# Fitting a minibinder to an ApeI dehydratase-like domain

How can a small protein cover a greasy patch while satisfying the polar groups around it? This site on an ApeI dehydratase-like domain-containing protein from Thermodesulfobacteriota poses that problem, with a hydrophobic helix lying among loops and an exposed strand. All structures and binding outcomes here come from computation, and none has been measured.

Target sequence: MSQIRNALLECQTSAATLLEDVVCQRYCLPADFVGFDGHFPDYPIVPAVVQILMAQIVAEQHLGTQLSIRAIDRSKFHRQLKPLDLIDTYCQPKEVRGKAVIDCQLKVDDEVVAAFWLVLNGENQG

Starting 64-residue binder: GLVRQRFDAKKGTLTVEADSPEDRAKLKTPEYQNAIRTNTRYLKEMVAPDDVDSVEFKASLDQI

This is the structural model for those sequences.
């Protein structure tokens, strides 16, 4: 069991919400969150990889299965995320040209702070 | 600036490339080398080696 995954699960603040096909989950990462260790001394910020993992977990919880990610497309990280930011993670499963993707956005105060696609292991069961 | 990150799932290695000499020098510092090592560990947990060869993405250097 992953230490970072367990820590992120503990930082989810409420039940996820679903509007149409978009799931939203809020995280609040405390100052002692394991993902801040050494990242960076006296200047804690959420690593880009951890932001991606936050969305992967939300998508897995919604779909009821672990996901196999083959690519991360269209990644944009607009600002640093800090301890105690209220981070709303939005995931929307899509199919684009026969490929299953999860369209992900992280928002703070309704502003998009990160966006990316999780391209699932590209077999549409084939 | 932006850096390109490529995770090789079979080798379990993360390669980070920057376009400017300034960013390349920053990547050589101990704090960024430690960040790459930690991020490599996280990526190993996210990406199954049997299903994919590599994963690539871009991020700002200051968010790596």
């Amino acid at each position: 069991m992953s230490q970072i995954r367990n820590a992120l699960l503990e930082c989810q603040t409420s039940a996820a919400t679903l509007l149409e096909d978009v799931v939203c989950q809020r995280y609040c990462l405390p100052a002692d969150f394991v993902g801040f260790d050494g990242h960076f001394p006296d200047y804690p910020i959420v690593p880009a990889v951890v932001q991606i993992l936050m969305a992967q977990i939300v998508a897995e919880q919604h779909l009821g299965t672990q996901l196999s990610i083959r690519a991360i497309d269209r990644s944009k990280f607009h600002r640093q995320l800090k301890p105690l930011d209220l981070i709303d993670t939005y995931c929307q499963p899509k199919e684009v040209r026969g490929k299953a993707v999860i369209d992900c956005q992280l928002k703070v105060d309704d502003e998009v702070v990160a966006a990316f696609w999780l391209v699932l292991n590209g077999e549409n069961q084939g | 600036g932006l850096v390109r990150q490529r995770f090789d799932a079979k080798k379990g290695t993360l390669t980070v490339e920057a376009d400017s000499p300034e960013d390349r020098a920053k990547l050589k510092t101990p704090e960024y080398q430690n960040a790459i090592r930690t991020n490599t560990r996280y990526l190993k947990e996210m990406v199954a080696p049997d299903d994919v060869d590599s994963v690539e993405f871009k991020a700002s250097l200051d968010q790596i």

Residues belong to the binder unless labelled as the target's.

## The loop after helix 2, strand 3 and the tail

What happens with A48K, D51L, V52Y and Q63N together? A48 grazes target S68, D51 hydrogen-bonds to it, V52 rests against target R70, and Q63 bonds to the backbone of target A48 and R79. Predicted binding is essentially unchanged, so the starting design stays. The three loop positions make no lasting contact, and N63 keeps the bond to target A48 but loses R79. A new salt bridge from R41 to target D37 may compensate.

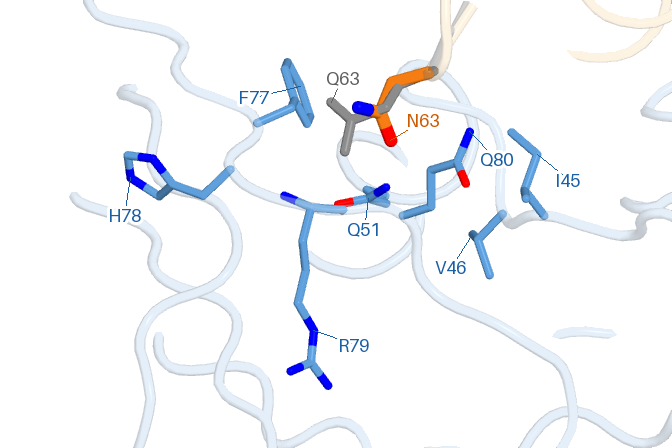
Q63N near target Q51, F77, R79 and Q80, with the old side chain gray, the new one orange and target residues blue. Each close-up shows one of several predicted models, with close polar atoms joined by dashes; some don't hold up in repeat predictions, and the text doesn't count them.

How does the binder take V55T and I64M? V55 lies against target A71 and I72, while the backbone of I64 bonds to target H39. This mutant ranks far lower and is dropped. It has no reliable modelled placement, so contacts cannot explain the result.

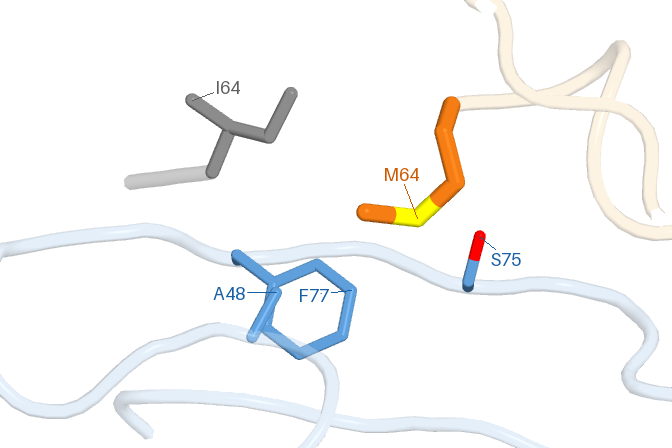
I64M laid onto the earlier pose, with target A48, S75 and F77.

## Helix 2 and strand 3

What about Y42L with D53N? Y42 covers target I4, V49 and V50, and D53 has no lasting partner. Predicted binding is improved, and both replacements carry forward. L42 retains target I4 and V49, N53 meets target R70, and M46 gains a backbone bond with target I69. The smaller leucine may let helix 2 settle closer, though either replacement could be responsible.

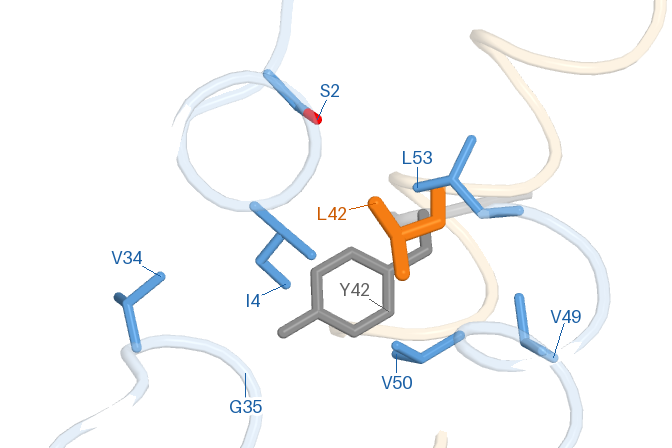
Y42L beside target I4, V49, V50 and L53.

What follows from E56I and I64H? E56 only brushes target I72, and I64 makes its backbone bond to target H39. The mutant is expected to be a much weaker binder and is set aside. No trustworthy complex emerges to show why.

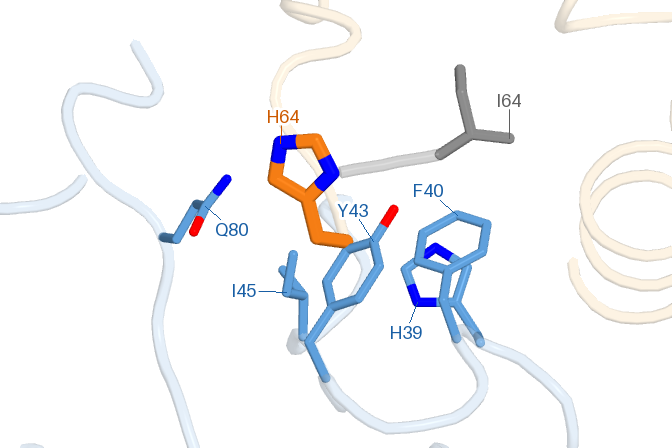
I64H laid onto the earlier pose, with target H39, F40, Y43, I45 and Q80.

How do S20R, N34R, N39S and I64V fare? S20 has no stable contact, N34 bonds to the backbone of target D37, N39 touches target V49, and I64 bonds to target H39. The mutant ranks higher and becomes the best design so far. R34 forms a salt bridge with target D37, while S39 and V64 preserve the old contacts and R20 adds none. The charge pair is the visible gain, but it is not tested alone.

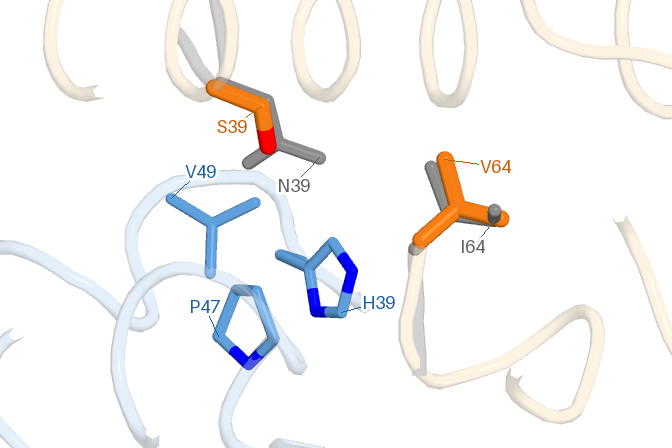
I64V and N39S with target H39, P47 and V49.

Where do E31Y, R34E, V55A and E56V lead? E31 touches target F40, R34 pairs with target D37, and V55 and, faintly, E56 meet target I72. Predicted binding holds about level, and nothing is adopted. The salt bridge disappears, but Y31 spreads over target G38, F40 and P41, and V56 forms a backbone bond with target I72, which A55 still touches. Gains and losses plausibly cancel.

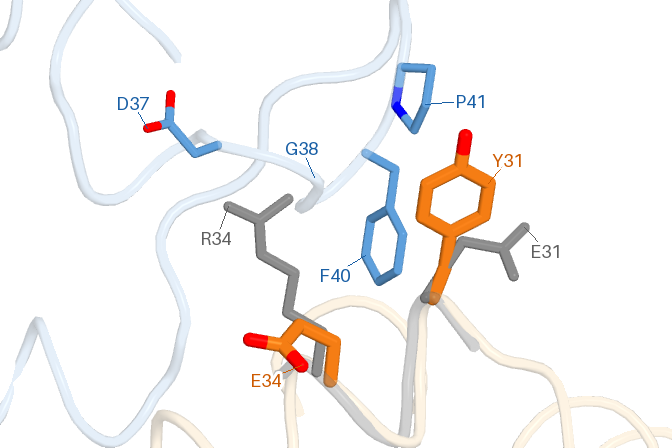
E31Y and R34E beside target D37, G38, F40 and P41.

## The tail and its neighbors

What do D62W and V64I do? D62 hydrogen-bonds to target Y43 and Q80, and V64 holds target H39 through its backbone. Predicted binding is greatly reduced, and the pair is discarded. W62 lies against target I45 and Q80 without those hydrogen bonds, while I64 keeps its backbone bond. Since isoleucine served in earlier designs, suspicion falls on a bulky ring in a polar spot.

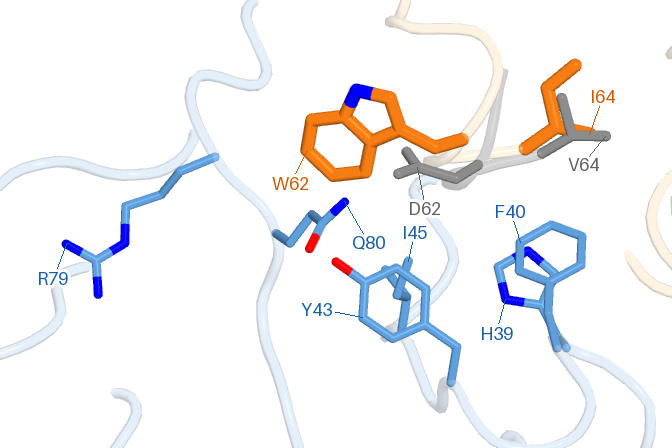
D62W and V64I among target H39, F40, Y43, I45 and Q80.

And Q5L with S60P? Q5 skims target V49, and S60 has no regular contact. This mutant is expected to be a stronger binder, so both replacements stay. L5 makes no lasting contact, but P60 sits against target F77, F57 gains contact with target I72, and K58 gains a backbone bond to target S75. Proline may help by offering a nonpolar ring and stiffening the strand's end, though L5 could contribute indirectly.

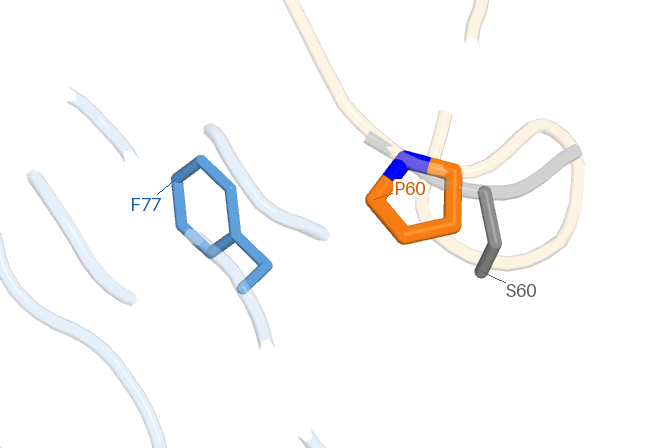
S60P next to target F77.

What comes of L43W and Q63N? L43 touches target V49, while Q63 bonds to target Q51 and the backbone of target A48. The mutant ranks much lower and is not kept. W43 reaches target I52 as well as V49, but M46 loses target I52 and its backbone bond with I69. N63 loses target Q51. Because Q63N appeared in an earlier mutant without a net penalty, crowding by tryptophan is the likelier cause.

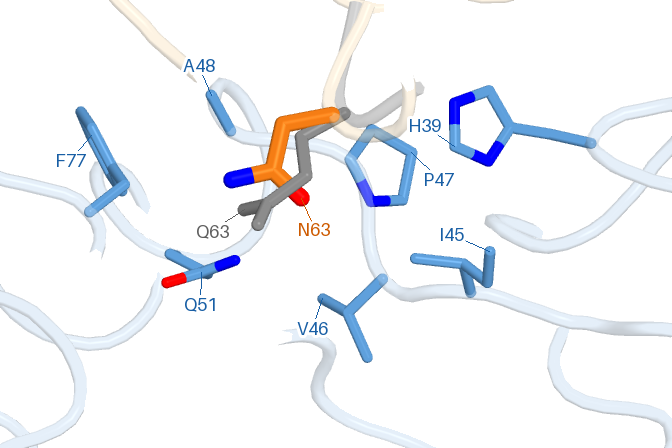
Q63N with target H39, A48, Q51 and F77.

## Along helix 2 and into the loops

How does the interface respond to E45Y, M46W, V52I and E56S? E45 hydrogen-bonds to target S2, M46 nestles among target V49, I52, L53, Q56 and I69, V52 touches target R70, and E56 grazes target I72. Predicted binding drops sharply, and the mutant is left behind. I52 and S56 keep similar contacts, but Y45 loses the hydrogen bonds, and W46 loses target V49 and I69 despite bonding to target Q56. A rigid ring may fit this hollow less well than flexible methionine.

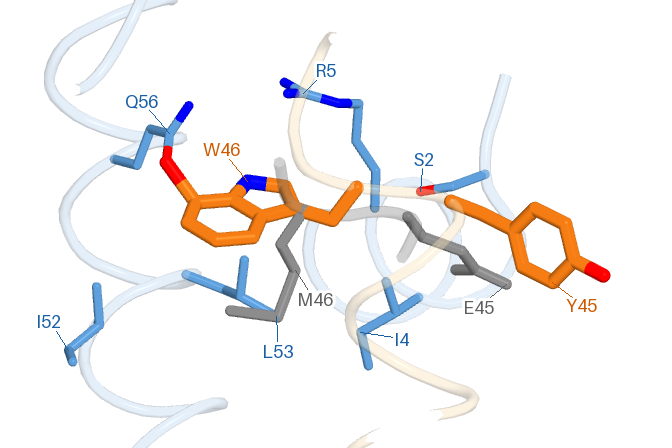
M46W and E45Y, with the old binder laid onto the new pose, near target S2, I52, L53 and Q56.

What is the effect of Y32W, A48V, D51I and E56Y? Y32 lies against target F40, while A48, D51 and E56 only brush the target around S68, R70 and I72, respectively. A far weaker binder is expected, so none is retained. W32 still meets target F40, V48 and I51 press more closely on target S68 and R70, and Y56 stays marginal. The contacts do not account for the decline.

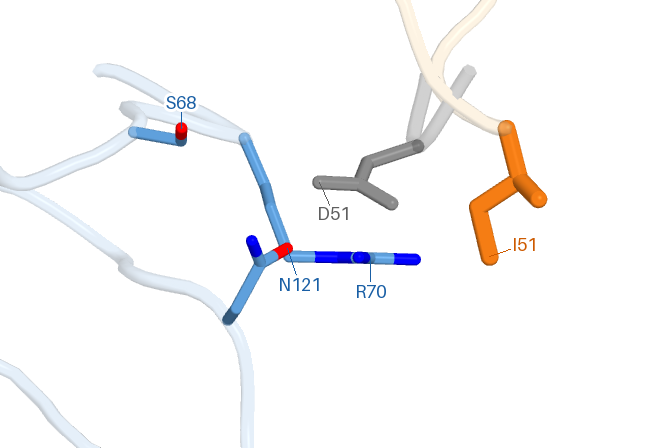
D51I beside target S68, R70 and N121.

What if the replacements are Y32E and L42V? Y32 touches target F40, and L42 spans target I4, V49 and L53. Predicted binding is heavily reduced, and both are rejected. E32 leaves target F40, V42 trades target I4 for V50, and the binder shifts, drawing L43 and M46 off target V49. Shrinking both nonpolar contact surfaces probably unseats the helix.

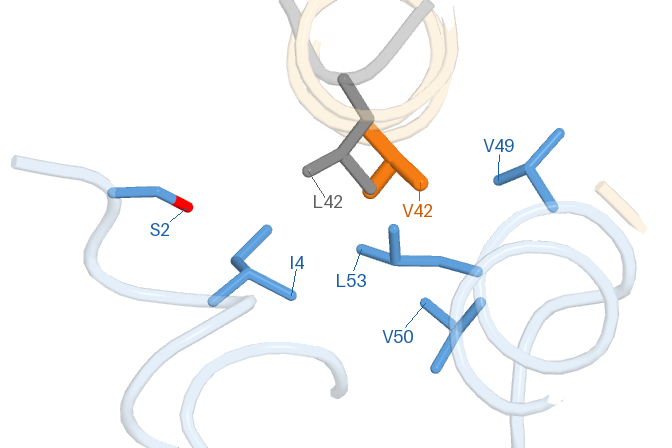
L42V with target I4, V49, V50 and L53.

How do R34Y and D62N compare? R34 pairs with target D37, while D62 touches target I45 and hydrogen-bonds to target Q80. The ranking hardly moves, and the best design so far stands. Y34 hydrogen-bonds to target D37 and lies against it and G38, and N62 still touches target Q80. Neither charge appears essential.

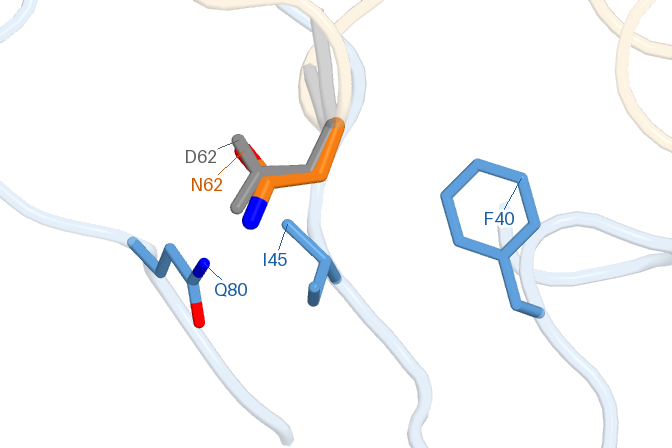
D62N near target F40, I45 and Q80.

What results from V47Y and D51W? V47 lightly touches target I69, as D51 does target R70 and N121. This mutant ranks far lower and goes no further. Y47 bonds to target Q56 and W51 meets target I69, but the binder moves and E45 loses target S2. The rings seem to win local contacts at the expense of overall fit.

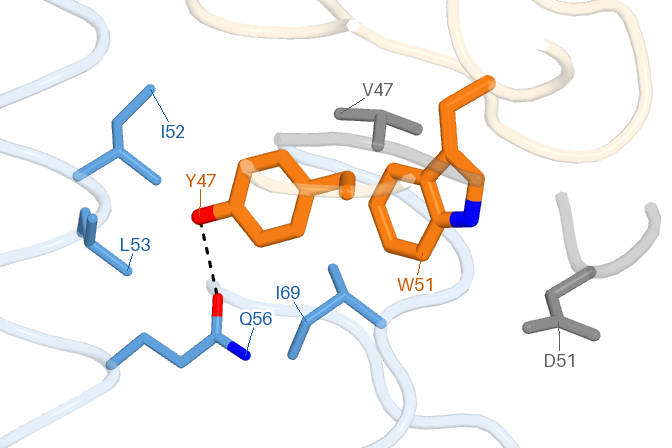
D51W and V47Y, with the old binder laid onto the new pose, beside target I52, L53, Q56 and I69.

How do Y32I, A59S, P60F and Q63N play out? Y32 meets target F40, A59 and P60 lie against target F77, and Q63 bonds to target A48 and Q51. Predicted binding is much reduced, and these are dropped. I32 keeps target F40, but S59 and F60 leave target F77, with F60 turning to target H78. The bonds from K58 to target S75 and from position 63 to target Q51 also vanish. A loosened strand 3 may be the cause, though no replacement is isolated.

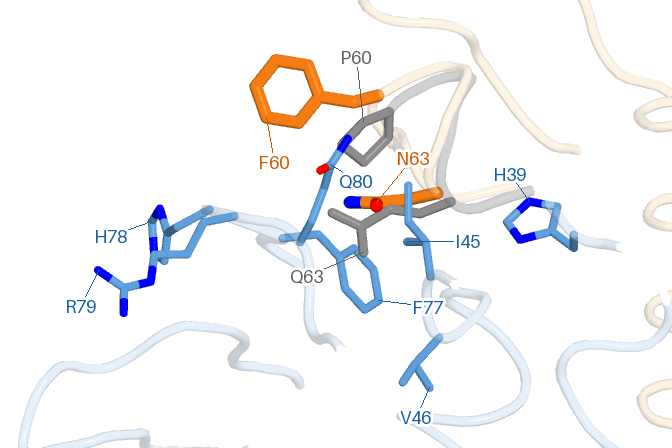
Q63N and P60F with target F77, H78, R79 and Q80.

What changes with S39A and V52S? S39 touches target V49, and V52 touches target R70. Predicted binding stays about the same, so neither is adopted. A39 keeps its contact and S52 loses its own, suggesting that the hydroxyl at 39 and the contact at 52 matter little.

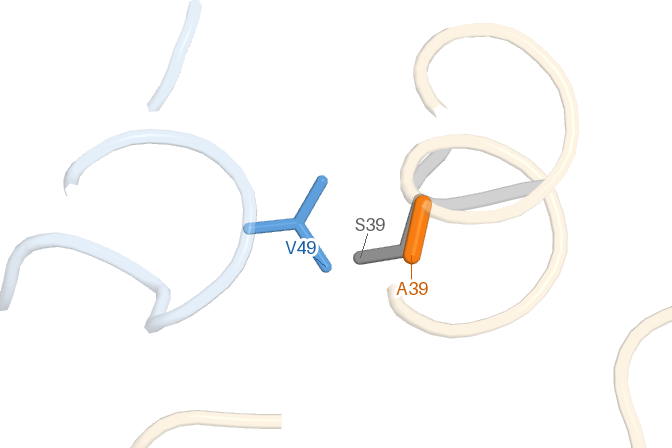
S39A next to target V49.

## What this target wants from a binder

The best design overall carries Q5L, S20R, N34R, N39S, Y42L, D53N, S60P and I64V. It ranks far above the start, with a confidently predicted interface.

Final sequence: GLVRLRFDAKKGTLTVEADRPEDRAKLKTPEYQRAIRTSTRLLKEMVAPDDVNSVEFKAPLDQV

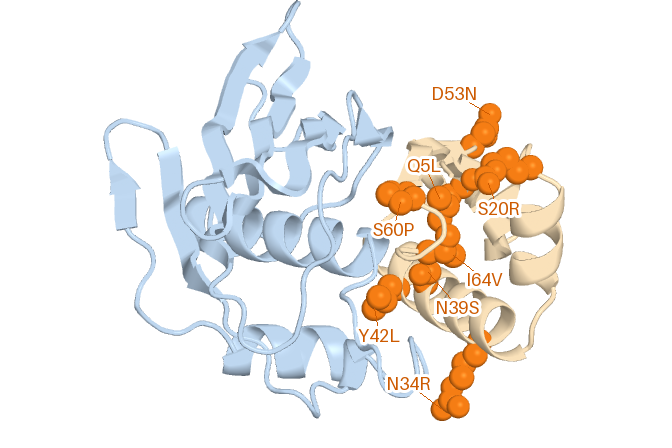
The final complex, with the target pale blue, the binder pale orange and side chains that differ from the start as orange spheres.

The predictions favor medium-sized nonpolar side chains against target V49, I52 and L53: leucine at binder positions 42 and 43, and methionine at 46, with serine or alanine sufficing at 39. They favor keeping Y32 against target F40, since every mutant that replaces it ranks far lower, although always alongside other changes. On strand 3, V55 and F57 cover target I72, while compact A59 and P60 meet target F77.

Around this core, the modelled interface uses E45 to hydrogen-bond to target S2, arginine or tyrosine at 34 for target D37, a small polar residue at 62 for target Q80, and Q63 for target Q51. Backbone bonds from positions 46, 58, 63 and 64 complete it.

The predictions argue against tryptophan at 32, 43, 46, 51 or 62, and against methionine or histidine at 64, though each is tested only in combination. They favor preserving the fit of helix 2 and strand 3 over adding bulk to gain a contact.